User: The target is AIR synthase from Synechococcus.

Target sequence: MARHAPFRITPQAAAELSRQAALTSRPGVASLELQPGRCQSRVLIIRAGVVVGEPMARTDGMTLWARQDTANQLESMHLDHHHDLRGGGFILRGPKDVQFCTCGVAFSRPSGDAGPGQ

Starting binder: SRRMIREVRRVLKGFLDPNSPKFRNQVRRIAHLLKEGVSAEALASMLITSVGIPEEAAEGIAKAHEREARRQ

The two are predicted to dock like this:
């Protein structure tokens, strides 16, 4: 039973989500949602302690929840979190053909850009 | 907008050293997030959870964003 490149989170991202969720009434869960942005981008909204949709991934004591269409759009991507000298925050990463925003939580896929032959 | 970037800098100066790399990075990240055009409510939530700035500062930026959107 193969799953195609499911969404993942790094241990650093799981730790930060766990920390945020522990401050809510629902530790151990977080939801991921996508909103349309500008220029056919999608913006990732992360809510610790919130359950929406179906379980998408389980890692390091965290269960991530998302609607199926959101999970499909996040395929082959993963969520990281950085604490570095220049600041921190969640960082969405994925395949080289996806354009990721410097804000760390927005992206656009090539299929979202209308090209010749689409 | 230039107005929004000035406001972001003003708010962040309340808790970050404006000469620090962290200040410059956070201004850049927030500026790019503002270009995405999300609602003020979503923006405040994302500034708190994803960028990691204090709640009062995030709400201030989100309110300024809402006012700027009304001027357009």
């Amino acid at each position: 039973m193969a799953r195609h490149a499911p969404f993942r989170i790094t241990p650093q991202a799981a730790a930060e989500l766990s920390r945020q969720a522990a401050l809510t009434s629902r530790p151990g869960v977080a939801s991921l949602e996508l909103q349309p942005g500008r220029c056919q981008s999608r913006v990732l909204i992360i809510r610790a302690g919130v359950v929406v949709g179906e379980p998408m991934a389980r890692t390091d004591g965290m269960t991530l929840w998302a609607r199926q269409d959101t999970a499909n759009q996040l395929e082959s991507m993963h969520l990281d979190h950085h604490h570095d000298l220049r600041g921190g925050g969640f960082i969405l990463r994925g395949p080289k053909d996806v354009q990721f925003c410097t804000c760390g939580v927005a992206f656009s896929r090539p299929s979202g850009d209308a090209g010749p032959g689409q | 907008s230039r107005r929004m970037i000035r406001e972001v800098r003003r708010v962040l100066k309340g808790f970050l050293d404006p000469n620090s790399p962290k200040f410059r990075n956070q201004v850049r990240r927030i500026a790019h997030l503002l270009k995405e055009g999300v609602s003020a409510e979503a923006l405040a939530s994302m500034l708190i959870t994803s960028v990691g700035i204090p709640e009062e500062a995030a709400e201030g930026i989100a309110k300024a964003h809402e006012r700027e959107a009304r001027r357009q």

Model: All structures and outcomes here come from computation, and none has been measured.

User: What does the first trial, Glu36Ala + Gly37Ser, do to the binder?

Model: It is predicted to impair binding severely. In the starting design, our template, Glu36 on helix 2 hydrogen-bonds to the target's Ser41 and Arg38 backbone and rests against Val43, while the loop residue Gly37 only grazes Arg38. Alanine cannot make those side-chain bonds, but the variant has no reliable pose, and neither edit can be blamed individually.

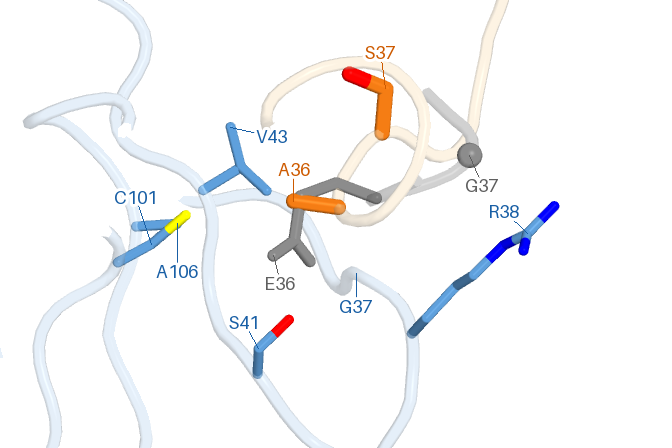
Glu36Ala + Gly37Ser near the target's Arg38, Ser41 and Val43, with old side chains gray, new ones orange and target residues blue. In every panel, a dashed line is a polar contact in that particular model; the text goes by what most predictions agree on, which may be fewer bonds.

User: And Gly37Phe + Ser50Phe?

Model: This pair is predicted to impair binding. Ser50, on helix 3, shares a backbone hydrogen bond with the target's Phe90. Either new ring might crowd the interface, though the variant's placement is too uncertain to tell.

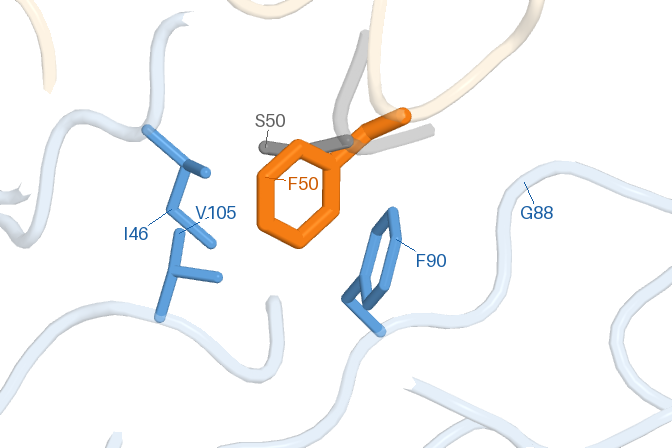
Ser50Phe beside the target's Ile46, Gly88, Phe90 and Val105.

User: What about Glu36Asp?

Model: Impaired binding is predicted, again without a dependable pose. Aspartate keeps the charge but is one carbon shorter, so it may not reach the target's Arg38 and Ser41.

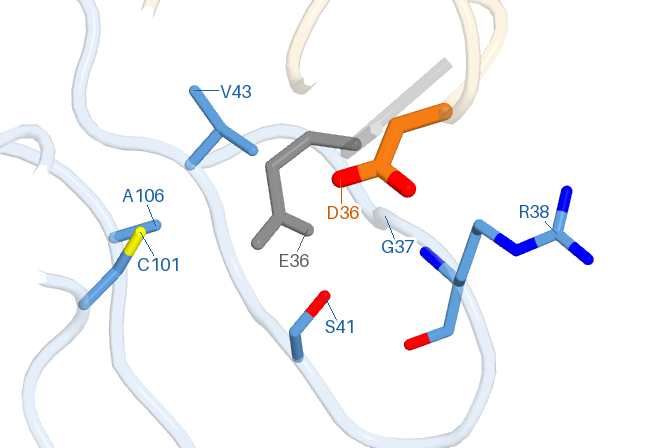
Glu36Asp with the target's Arg38, Ser41 and Val43.

User: How does Val38Tyr fare?

Model: It is predicted to impair binding sharply. The binder's Val38 sits in the loop between helices 2 and 3, against the target's Val43. Tyrosine may be too large for that spot, but the modelled complex is too uncertain to show it.

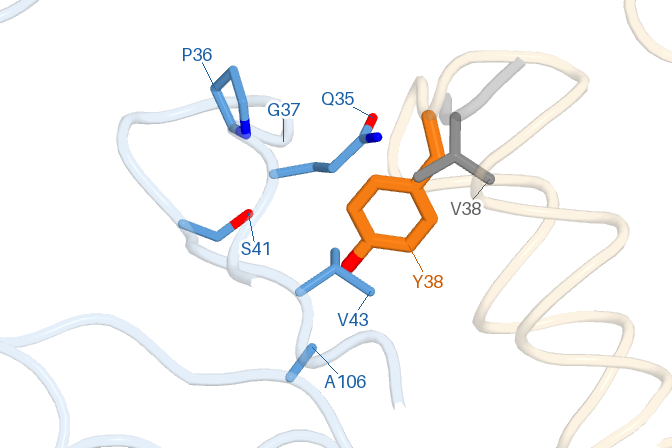
Val38Tyr near the target's Gln35, Ser41 and Val43.

User: And Lys22Asn?

Model: Predicted binding is essentially unchanged. Lys22, on helix 2, lies against the target's Arg86 and Gly87, and asparagine keeps only the Gly87 contact. Elsewhere, hydrogen bonds form while some packing is lost, perhaps balancing out. The starting design remains the template.

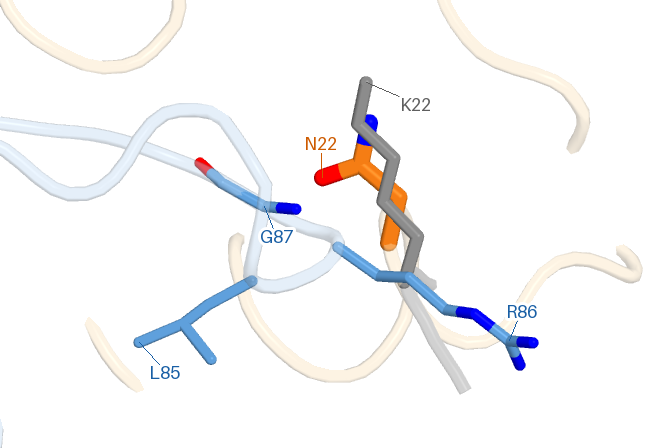
Lys22Asn beside the target's Leu85, Arg86 and Gly87.

User: What happens with Glu36Tyr?

Model: It is predicted to improve binding. Glutamate's side-chain hydrogen bonds go, but the main chain now bonds to the target's Arg38 backbone, and the ring lies against Ser41, Cys101 and Ala106. Covering that small, partly nonpolar patch may help, as may new hydrogen bonds from the binder's Gln26, Ser39 and Ser45. This becomes the template.

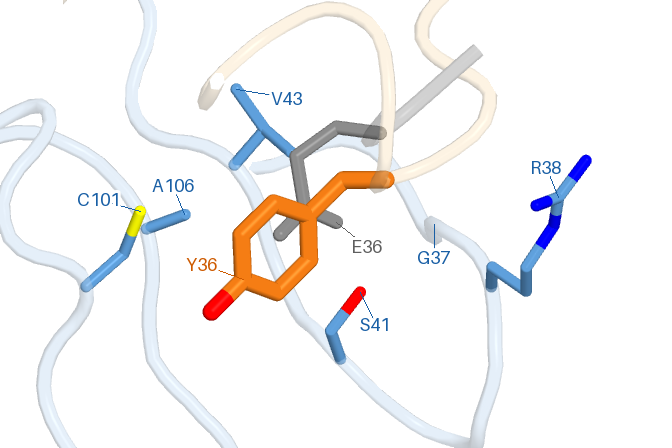
Glu36Tyr among the target's Arg38, Ser41, Cys101 and Ala106.

User: What does Ser50Thr do?

Model: The edit is predicted to impair binding. In this template Ser50 only brushes the target's Gly88, Gly89 and Phe90, and so does threonine, so the contacts do not explain the loss.

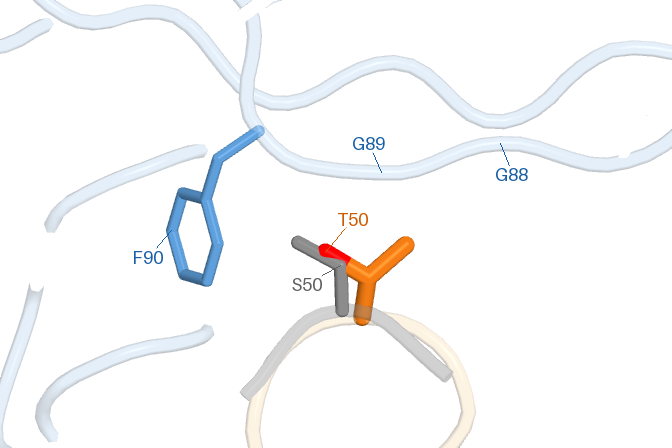
Ser50Thr next to the target's Gly88, Gly89 and Phe90.

User: And Thr49Asn?

Model: Here binding is predicted to be greatly impaired. Thr49, on helix 3, bonds through its backbone to the target's Gln20 and nestles against Phe90. The more polar asparagine might suit that ring less well, but no trustworthy pose is available to check.

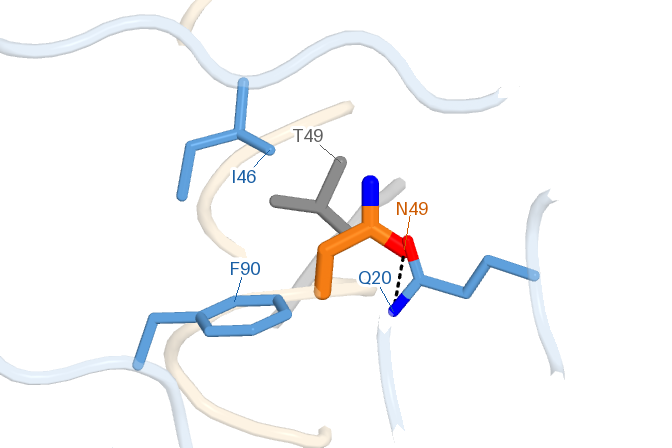
Thr49Asn with the target's Gln20, Ile46 and Phe90.

User: What about Tyr36Gln + Met46Ile?

Model: Together they are predicted to improve binding substantially. Gln36 keeps the main-chain bond to the target's Arg38, restores side-chain bonds to Ser41 and the Arg38 backbone, and touches Val43 and Ala106. It offers glutamate's reach without the charge.

On helix 3, Met46 had only skimmed the target's Cys103, whereas the binder's new Ile46 makes a hydrophobic contact with the target's Ile45. Either edit could account for the gain, and both enter the template.

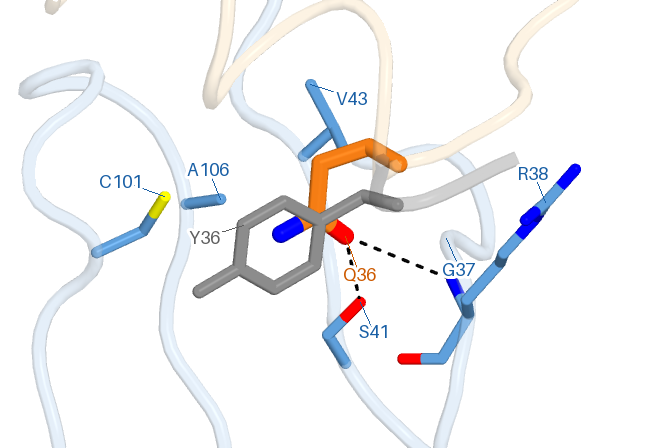
Tyr36Gln among the target's Arg38, Ser41, Val43 and Ala106.

User: How does Arg29Ile do?

Model: It is predicted to impair binding. Arg29, on helix 2, hydrogen-bonds to the backbone of the target's Gly88, Phe90 and Cys103, and also leans on Cys103. Isoleucine retains that packing, but its side chain cannot donate hydrogen bonds.

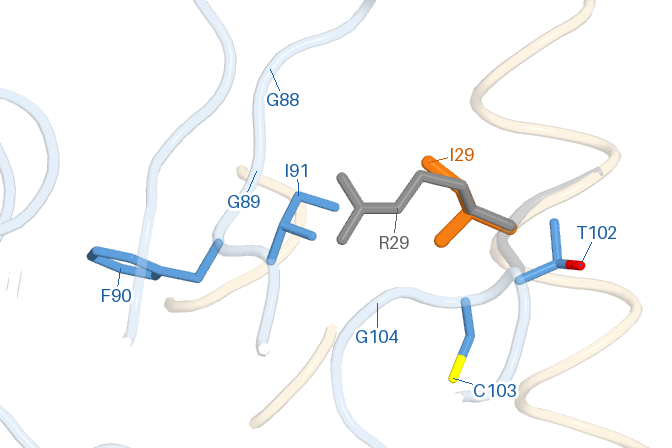
Arg29Ile facing the target's Gly88, Phe90 and Cys103.

User: And Arg29Met?

Model: This too is predicted to impair binding. Methionine is long and flexible and still meets the target's Cys103, yet the hydrogen bonds disappear. Length alone apparently cannot replace arginine's guanidinium group.

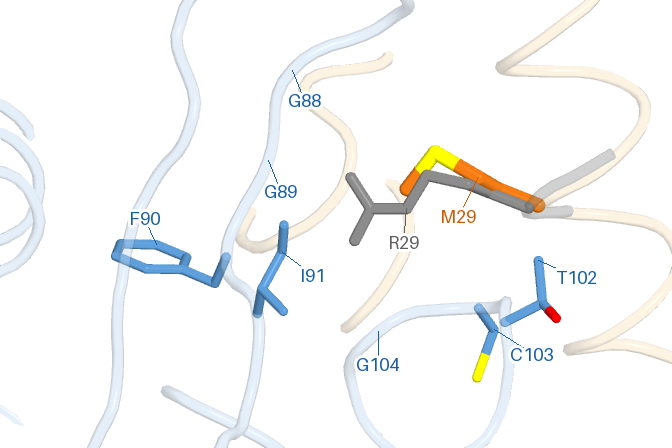
Arg29Met facing the target's Gly88, Phe90 and Cys103.

User: What about Arg29Ala?

Model: The prediction is for heavily impaired binding. Alanine loses the hydrogen bonds and scarcely reaches the target's Thr102 and Cys103. Comparing these substitutions suggests that arginine contributes through both its polar tip and its packing.

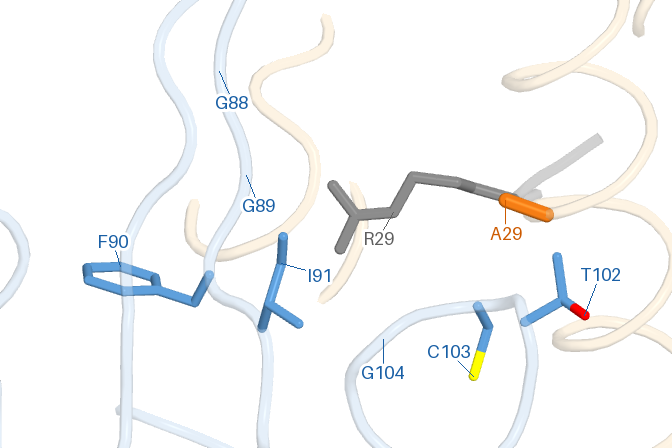
Arg29Ala near the target's Phe90, Thr102 and Cys103.

User: What comes of Asn25Trp + Thr49Tyr?

Model: The pair is predicted to impair binding severely. Asn25, on helix 2, sits against the target's Arg86 and bonds to its backbone, while tryptophan merely grazes Leu85. Tyr49 keeps the backbone bond to Gln20 and lies along the target's Ile46 and Arg47, but loses the bond threonine makes to that Ile46 backbone in this template. Both edits give up a hydrogen bond, so either could be responsible.

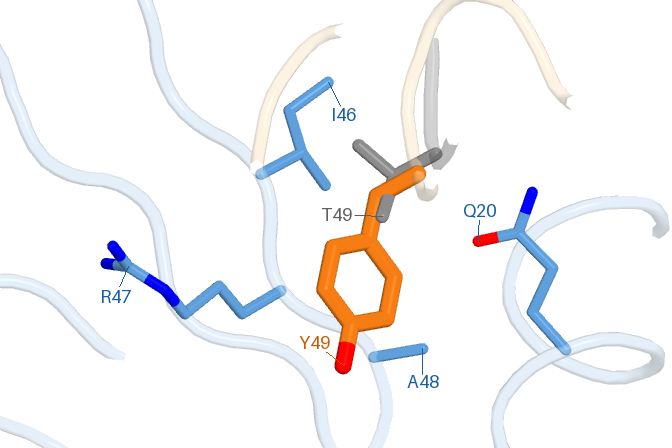
Thr49Tyr beside the target's Gln20, Ile46 and Arg47.

User: And Ser45His?

Model: Binding is predicted to improve. In this template Ser45, on helix 3, is only just in contact with the target's strand from Ile45 to Arg47. Histidine reaches farther and hydrogen-bonds to the target's Ile46 backbone, while the binder's Thr49 loses its bond there. Histidine may be the better-placed partner, and the binder's Gln26 also settles against the target's Gly87. The edit joins the template.

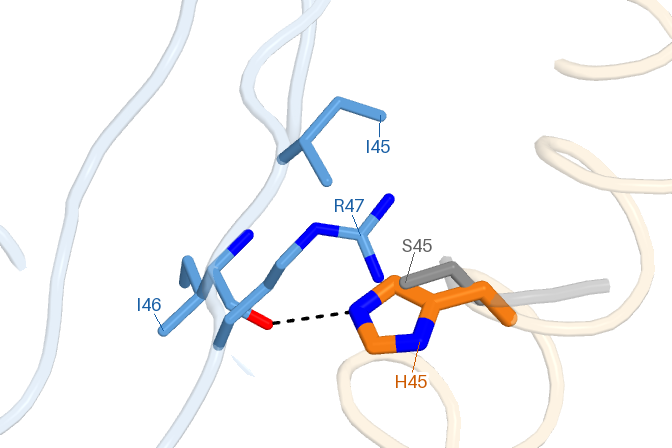
Ser45His along the target's Ile45, Ile46 and Arg47.

User: What does Gln36Lys + Thr49Asn do?

Model: It leaves predicted binding about the same. Lys36 loses glutamine's side-chain hydrogen bonds but keeps the main-chain bond to the target's Arg38, and it lies across Val43, Cys101 and Ala106. Asn49 preserves the backbone bond to Gln20. Thr49Asn alone was very costly in an earlier template, so its effect seems to depend on its surroundings.

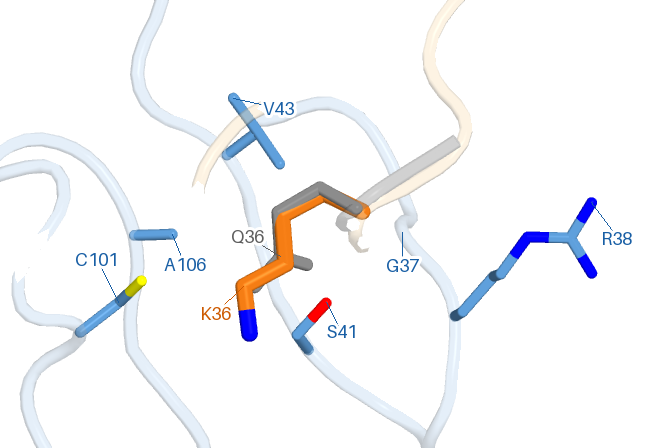
Gln36Lys among the target's Arg38, Val43, Cys101 and Ala106.

User: And Gln36Thr + Val51Thr?

Model: These edits are predicted to impair binding. Thr36 keeps the main-chain bond to the target's Arg38 and the Val43 contact, but loses the side-chain bonds and Ala106. On helix 3, both Val51 and Thr51 only brush the target's Gly88 and Gly89. The short side chain at 36 is a plausible cause, though this trial does not isolate it.

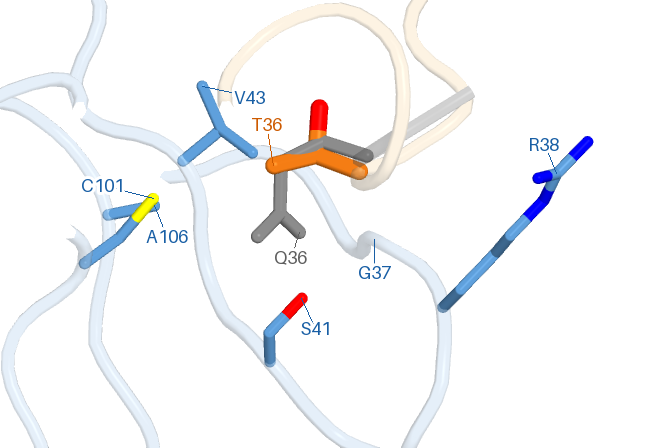
Gln36Thr near the target's Arg38, Ser41, Val43 and Ala106.

User: Which design comes out best overall?

Model: The template carrying Glu36Gln + Ser45His + Met46Ile. It is predicted to bind far better than the starting design, and its interface is modelled with confidence.

Final binder: SRRMIREVRRVLKGFLDPNSPKFRNQVRRIAHLLKQGVSAEALAHILITSVGIPEEAAEGIAKAHEREARRQ

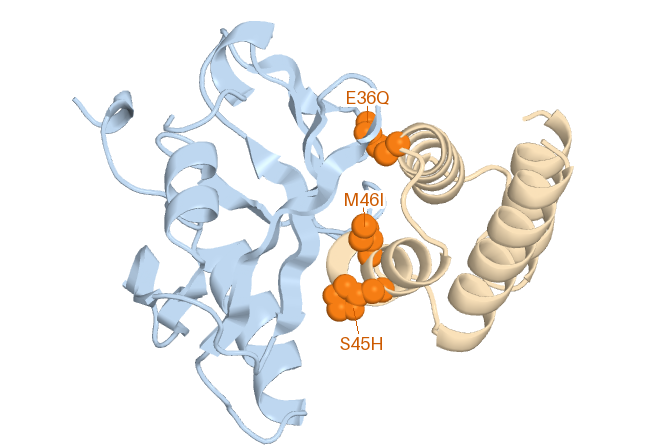
The whole final complex, with the target pale blue, the binder pale orange and the side chains that differ from the start as orange spheres.

User: What does this target want from a binder?

Model: The predictions favor side chains that reach its exposed backbone, supported by modest hydrophobic packing.

On helix 2, they favor arginine at 29, bonding to the target's Gly88, Phe90 and Cys103, with the binder's His32 and Leu33 also covering Cys103. Position 36 appears to need reach more than a particular charge. Glutamine, which bonds to the target's Arg38 and Ser41, is in the best design, but tyrosine improves on glutamate and lysine is tolerated in a paired edit. Asn25 bonds to the target's Arg86 backbone and seems worth keeping, while position 22 accepts lysine or asparagine.

In the loop and helix 3, they favor a compact valine at 38 against the target's Val43, histidine at 45 for the target's Ile46 backbone, and serine at 50 beside Phe90. Isoleucine at 46 fits against the target's Ile45, though its separate benefit is untested. Threonine is the safer choice at 49, where the backbone bonds to the target's Gln20.

They disfavor nonpolar replacements at 29, short side chains at 36, tyrosine at 38 and even the small step to threonine at 50. Large aromatics at 25, 37, 49 and 50 also look risky, although those appear only in paired edits.